Client: The target is a bacterial cyclase: MGYKLYDLTTPFDTKAPIWPHVGDPDIEYPRLTRTAWACGKGAPGYIPVKQAARFHGVLHIGTHIDAPIHGVDRGKTVGQIPLDKCYGTGVILDFRYMKKWHKITAEDFEKATPKIQENDFVVVNTGWHKWWYVKDYIYFNHYPGLVPSGAQWLIDHKVKGIAGTWGALDHPCAHAPLKQLEPWLYDEYKWETGKDPDEEYPVYEPCHTLLLENEITSIENAGGDIDQVTGMRCTMAAFPWRFMDGDGCMVRLVAIVED

The starting design is an 80-residue minibinder: MTEELVKQFREKAVDYFLIWLWENRGHFDLSKASEEEIEEFLDEELAKYKFSDDPEEQEKITKEIRKAMYEAILEAVEKS

Here is the predicted structure of the unmutated complex.
Amino acid sequence: MGYKLYDLTTPFDTKAPIWPHVGDPDIEYPRLTRTAWACGKGAPGYIPVKQAARFHGVLHIGTHIDAPIHGVDRGKTVGQIPLDKCYGTGVILDFRYMKKWHKITAEDFEKATPKIQENDFVVVNTGWHKWWYVKDYIYFNHYPGLVPSGAQWLIDHKVKGIAGTWGALDHPCAHAPLKQLEPWLYDEYKWETGKDPDEEYPVYEPCHTLLLENEITSIENAGGDIDQVTGMRCTMAAFPWRFMDGDGCMVRLVAIVED
Amino acid sequence: MTEELVKQFREKAVDYFLIWLWENRGHFDLSKASEEEIEEFLDEELAKYKFSDDPEEQEKITKEIRKAMYEAILEAVEKS
Repeated sequence: MGYKLYDLTTPFDTKAPIWPHVGDPDIEYPRLTRTAWACGKGAPGYIPVKQAARFHGVLHIGTHIDAPIHGVDRGKTVGQIPLDKCYGTGVILDFRYMKKWHKITAEDFEKATPKIQENDFVVVNTGWHKWWYVKDYIYFNHYPGLVPSGAQWLIDHKVKGIAGTWGALDHPCAHAPLKQLEPWLYDEYKWETGKDPDEEYPVYEPCHTLLLENEITSIENAGGDIDQVTGMRCTMAAFPWRFMDGDGCMVRLVAIVED
Repeated sequence: MTEELVKQFREKAVDYFLIWLWENRGHFDLSKASEEEIEEFLDEELAKYKFSDDPEEQEKITKEIRKAMYEAILEAVEKS
């Protein structure tokens, strides 16, 4: 008995949820042909072949890390992120009580249990991973999302990183221009809340900017087995490839729990 | 009011109902949804919206939207 690993990575294939304007990723397997001279496995002349598929897609797909350069001019690339920003102790917060469009504020982190400590990874379970592969419109447009007071709280308390069960970290309505990307979402918000999203969310993705400027690791599309470890303090790991010119990279997000 | 408004609510009705099921019942399995749940959802959801300052127009638009949403949701439940 030593450690148990929990996979907080959403399943991914080329049909994974993605913003509609980005385009689906693709995977191309080489055409494998057993040659006419091969008789079968173990027979004379048998030559086993191997596949080396090609992947084409945006770097910000599936469970992935954002590098500072994603939103900060001359910021660090993925390969320049220090390893100690990709590993460490932290907490998995139970925010599954939050309804659609909940603003995750400084107060939400202040009240959170387990208590957040300096240098923690903060993993936020909003429950929104349940929509992954179920309803893209709900997944991308209705999640509880971070607002600037929450991002500033993380900065002020020297949090090492944040991961969440969300498609884009920032509250969904902080996407300017909403009318161009998903015009009905703008109308839906006004109909339901009586508020103008351009007035309430005047800055495009402000939490991305705040966290990236402060080099707080940000991981989107967390999920997998997250419900099994929600409420725990444990070790987290999420190492990207050493991608020297990438602005993001898929990671395997893992909770490491002592038996 | 407009045919476009009714069309948009029809197109989104199932998504709104699934969110409501999750938030109020802890699941989003359409095969388990009852007609009483659909009616409850529509009562709560449409009470949020003000489409017109004219009460007669408001009632007319709401009734058209409700019918369109109910039909879309019921069709999805039956196909689930």

How does it sit?

Consultant: The structures and outcomes here are computed, and real binding may differ. The binder's first helix lies along an aromatic surface edged with lysines. Its Leu5 and Gln8 meet target Trp184, while Ile19 meets target Ile138, and Asp15 pairs with target Lys135. Binder Trp22 and the loop residue Phe28 cover target Lys130 and Trp131. A later loop brings Tyr49 and Phe51 against target Trp191.

Client: Call the best design at each point the parent sequence. In the first trial, how does Q8H+I19L fare against it?

Consultant: It is predicted to fare better, so both changes stay. His8 still rests on target Trp184 and adds a hydrogen bond to Glu188. Leu19 keeps target Lys100, Ile138 and His142 and also reaches Trp128 and Trp131, perhaps because it branches farther from the backbone. Either change could supply the gain.

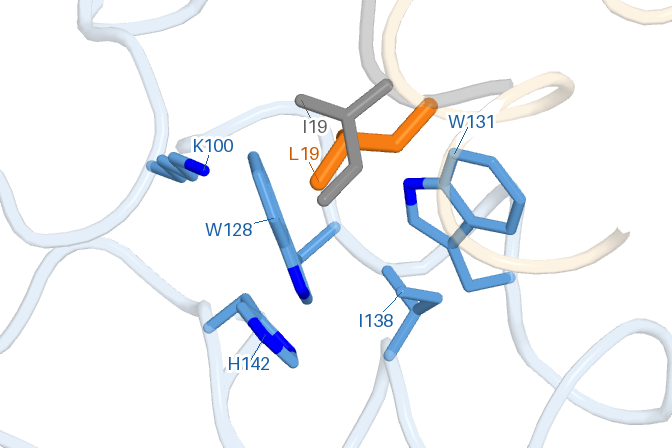
I19L, with the old side chain gray, the new one orange, and target Lys100, Trp128, Trp131, Ile138 and His142 blue. Each close-up shows one of several predicted models, with close polar atoms joined by dashes; some don't hold up in repeat predictions, and the text doesn't count them.

Client: Would F28S+Y49W be worth keeping?

Consultant: No, predicted binding declines. The small serine keeps target Trp131 but loses Phe28's contacts with Lys130 and Val134. Trp49 stays on target Trp191 but drops the tyrosine's contact with Glu188, and binder His8 loses its hydrogen bond.

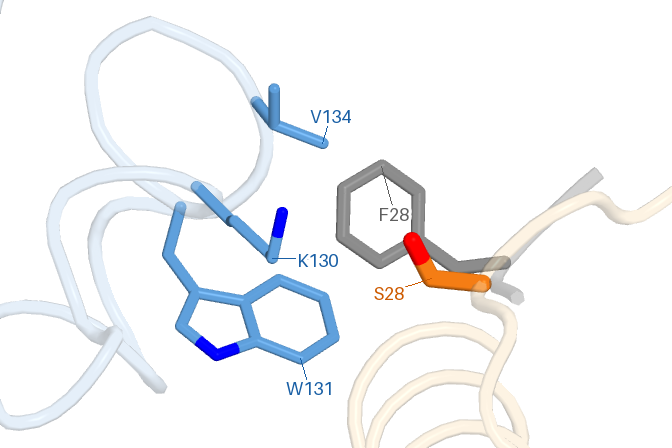
F28S beside target Lys130, Trp131 and Val134.

Client: Would swapping the parent sequence for Y16F+Y49K improve our hit?

Consultant: Yes, an improvement is expected, and this becomes the parent sequence. Without its hydroxyl, the ring at 16 gives up hydrogen bonds to target Tyr137 and Glu188 but still lies against both. Lys49 retains target Trp191 and adds a salt bridge to Glu192, while binder Lys50 gains a backbone hydrogen bond to that tryptophan. These additions may outweigh Lys49's closeness to the target's positive Lys100.

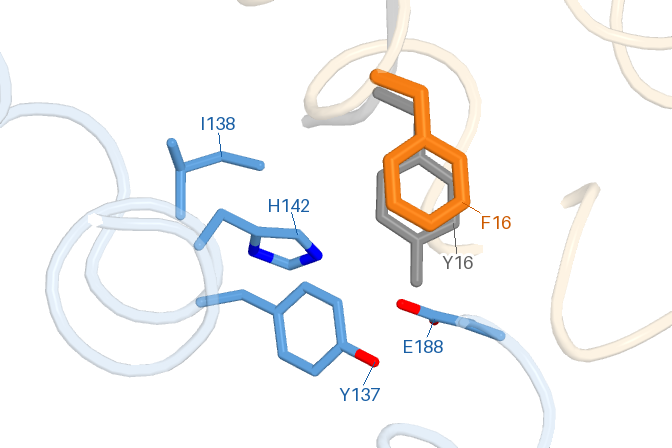
Y16F among target Tyr137, Ile138, His142 and Glu188.

Client: Imagine a version differing only by E4D+L19P. How would its affinity compare?

Consultant: Predicted affinity is far lower, and no reliable bound arrangement emerges. Proline probably distorts the first helix where Leu19 nestles into the target. Shortening Glu4, which touches target Trp184, may also contribute.

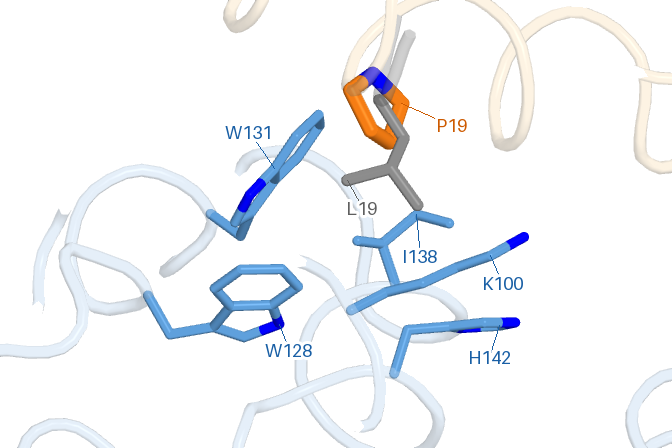
L19P laid onto the parent sequence's pose, near target Trp128, Trp131 and Ile138.

Client: True or false: L19V+E45Q would cost some binding.

Consultant: True, and the computed loss is large. The shorter valine no longer reaches target Trp128 or His142. Gln45, in the second helix, removes a negative charge near target Glu192, which ought to help, so I suspect the valine.

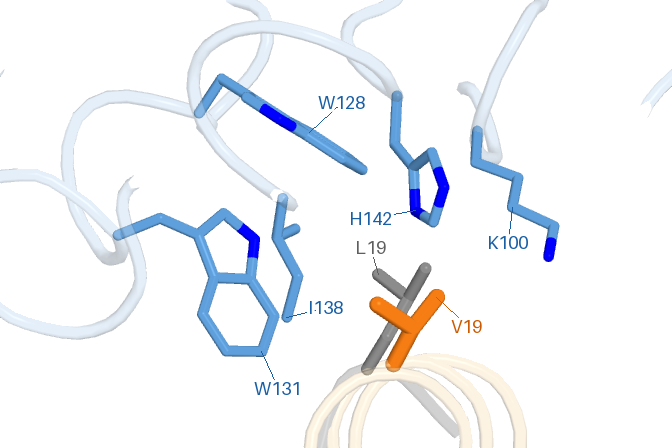
L19V with target Lys100, Trp128, Trp131, Ile138 and His142.

Client: Does binding rise after E4L+F51G?

Consultant: No, it is predicted to fall. Leu4 lacks Glu4's steady contact with target Trp184. Glycine replaces the ring against target Trp191 with a backbone hydrogen bond, and binder Ile61 and Ile65 now touch that tryptophan, apparently without making up the difference. Binder Lys48 also loses its salt bridge to target Glu192.

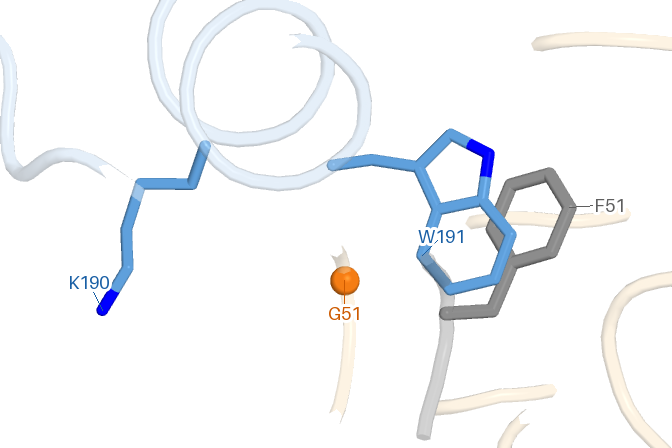
F51G beside target Lys190 and Trp191.

Client: How does H8N+K48Q fare against the parent sequence?

Consultant: Much worse, by prediction. Asn8 touches target Trp184 but lacks histidine's hydrogen bond to Glu188. Neutral Gln48, in the second helix, gives up the salt bridge to target Glu192 and only grazes Trp191. Both acidic residues lose a partner, and either loss could matter.

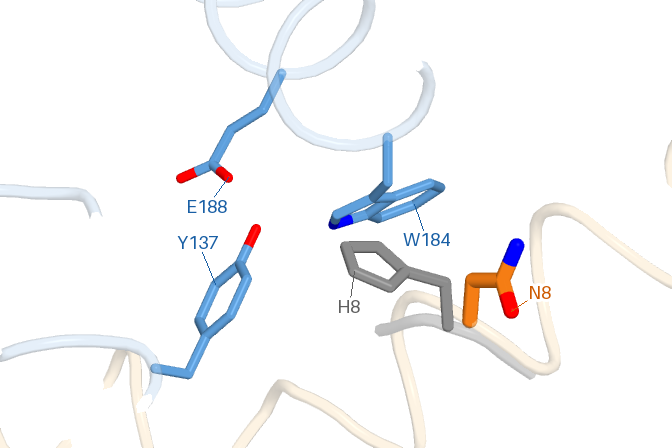
H8N near target Tyr137, Trp184 and Glu188.

Client: If we adopted D15F+K49R, would it be worth keeping?

Consultant: No, modelled binding declines sharply, with no trustworthy placement to read contacts from. Phenylalanine cannot replace Asp15's salt bridge to target Lys135, a plausible cause, though arginine in the loop may share the blame.

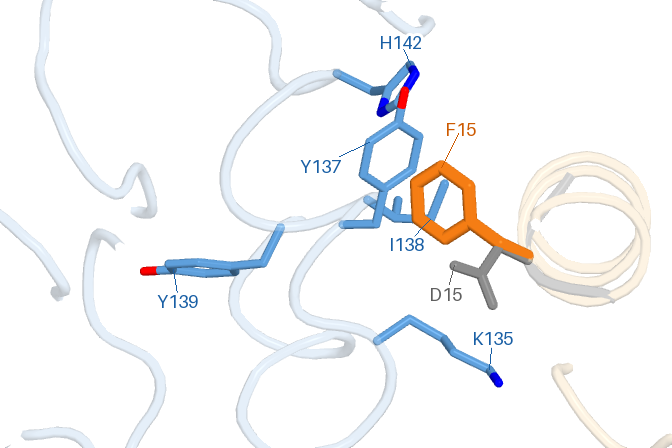
D15F laid onto the parent sequence's pose, near target Lys135, Tyr137 and Ile138.

Client: Would switching to F16M+F28R improve our hit?

Consultant: No, it is a lateral move in the predictions, so the parent sequence stays. Met16 only brushes target Tyr137 and Glu188, where the ring makes fuller contact. Arg28 keeps Phe28's partners and adds a hydrogen bond to the backbone of target Lys130, while binder Lys49 loses its salt bridge. Gains and losses may cancel.

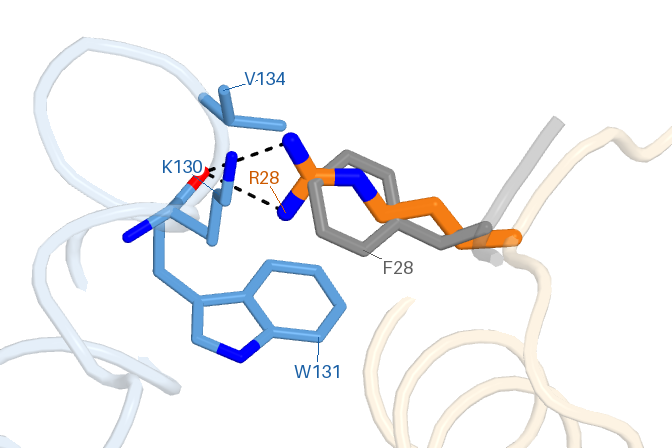
F28R with target Lys130, Trp131 and Val134.

Client: How would affinity compare with only D15Y+F28E changed?

Consultant: It is expected to be much lower. Tyr15 still touches target Lys135 and Ile138, but the charge pairing is gone. Glu28 holds only target Trp131, losing Lys130 and Val134. A carboxylate probably covers that patch poorly.

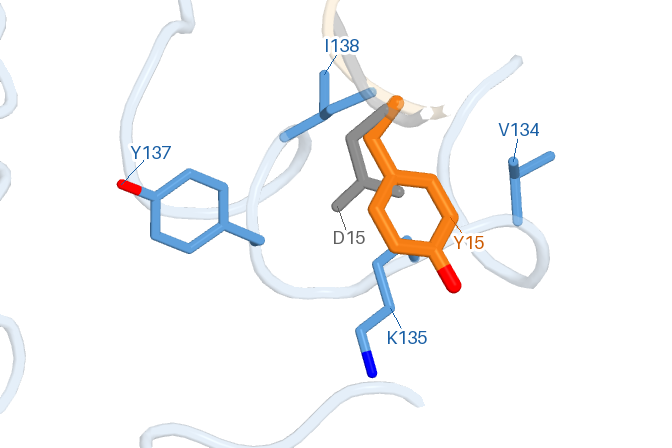
D15Y among target Val134, Lys135, Tyr137 and Ile138.

Client: True or false: L5I+W22F would cost some binding.

Consultant: False; predicted binding improves, and both changes carry forward. Ile5 meets target Trp184 and Trp191, as leucine does. Phe22 keeps target Lys130 and Trp131 and adds Trp128. The smaller ring may fit more snugly, though this trial cannot separate the changes.

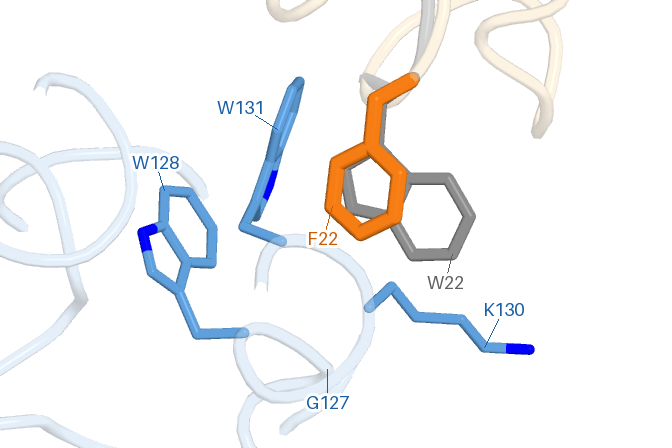
W22F beside target Gly127, Trp128, Lys130 and Trp131.

Client: Does binding rise after L19H+F22V?

Consultant: No, it is computed to fall steeply. The more polar His19 loses target Lys100 and His142, and the small Val22 loses Trp128. Nearby, binder Glu23 lets go of target Lys99 and Lys100, suggesting that this stretch of helix sits less well.

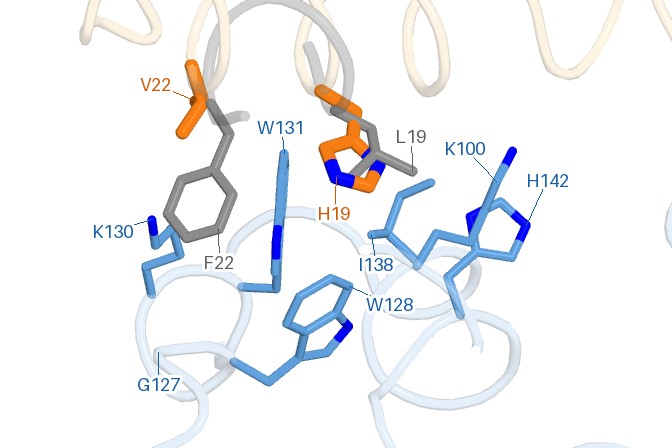
L19H+F22V with target Lys100, Trp128, Lys130, Trp131, Ile138 and His142.

Client: How does H8D+K49R fare?

Consultant: Far worse in the predictions. Asp8 loses histidine's contacts with target Trp184 and Glu188, perhaps repelled by the glutamate, and binder Glu4 and Ile5 leave that tryptophan too. Arg49 preserves lysine's contact with target Trp191 and salt bridge to Glu192, making position 8 the likelier cause.

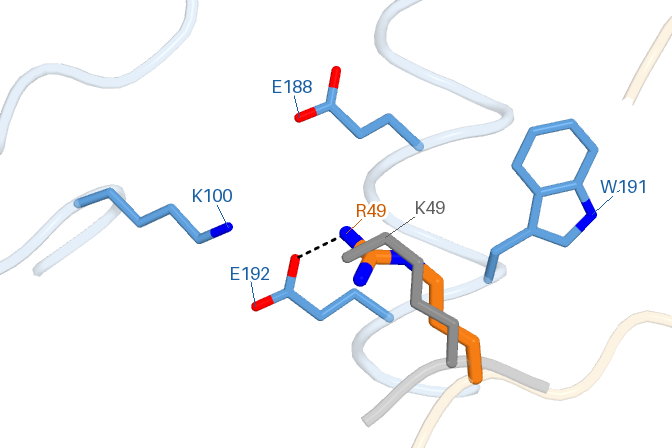
K49R near target Lys100, Glu188, Trp191 and Glu192.

Client: Would H8W+L19V be worth keeping?

Consultant: No, expected binding declines greatly. Trp8 spreads over target Tyr137, Trp184, Glu188 and Trp191 but lacks histidine's hydrogen bond. Val19 loses target Lys100, Trp128 and His142. Both valine trials suggest that this side chain is too short here.

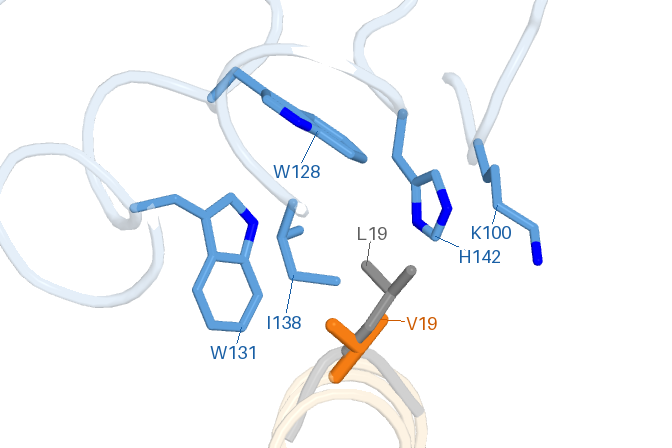
L19V among target Lys100, Trp128, Trp131, Ile138 and His142.

Client: Would swapping to E4R+E23P improve our hit?

Consultant: No, a major setback is predicted. Arg4 keeps Glu4's contact with target Trp184, but Pro23 loses both the contact with target Lys99 and the hydrogen bond to Lys100's backbone. Binder Phe22 also comes away from target Trp128 and Trp131, as might happen if proline disturbs the helix.

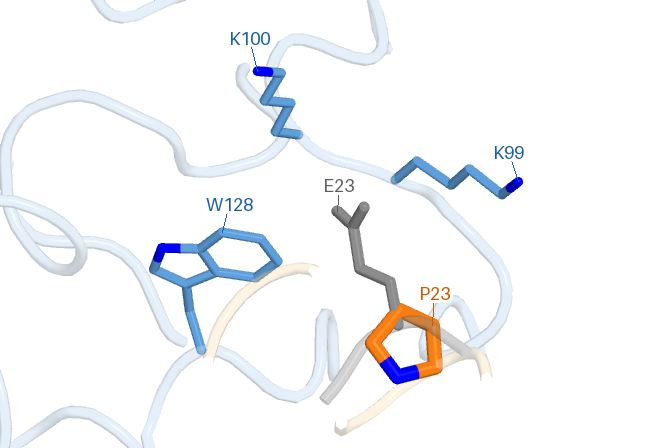
E23P beside target Lys99, Lys100 and Trp128.

Client: Which design comes out best overall?

Consultant: The one carrying L5I+H8 from Q8H, Y16F+I19L+W22F+Y49K, with a confidently modelled interface and far better predicted binding than the start: MTEEIVKHFREKAVDFFLLWLFENRGHFDLSKASEEEIEEFLDEELAKKKFSDDPEEQEKITKEIRKAMYEAILEAVEKS

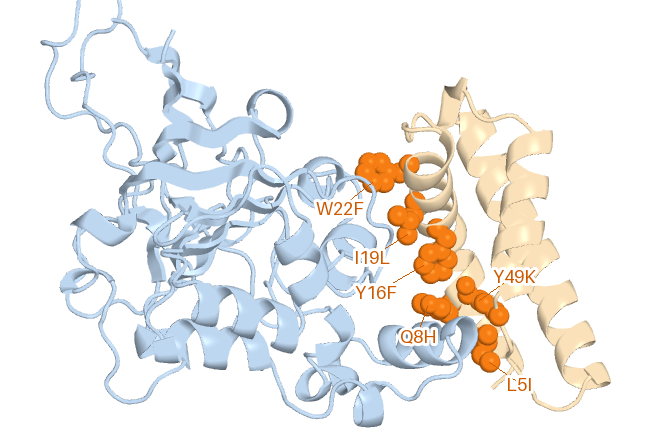
The final complex, with the target pale blue, the binder pale orange and side chains that differ from the start as orange spheres.

Client: So what does this target want from a binder?

Consultant: The predictions favor a helix whose hydrophobic side chains fit the target's tryptophans, though paired changes make each preference an inference. Leu19 and Phe22 suit target Trp128 and Trp131, Ile5 suits Trp184 and Trp191, and Phe16 lies against Tyr137. In the loops, Phe51 covers target Trp191, and position 28 wants enough reach to span Lys130, Trp131 and Val134, as phenylalanine and arginine do.

They also favor polar anchors from binder to target: His8 to Glu188, Asp15 to Lys135, Glu23 to the Lys100 backbone, and Lys48 and Lys49 to Glu192. They argue against proline in the first helix, shorter or polar residues at 19, small ones at 22, 28 or 51, and trading a polar anchor for aromatic bulk.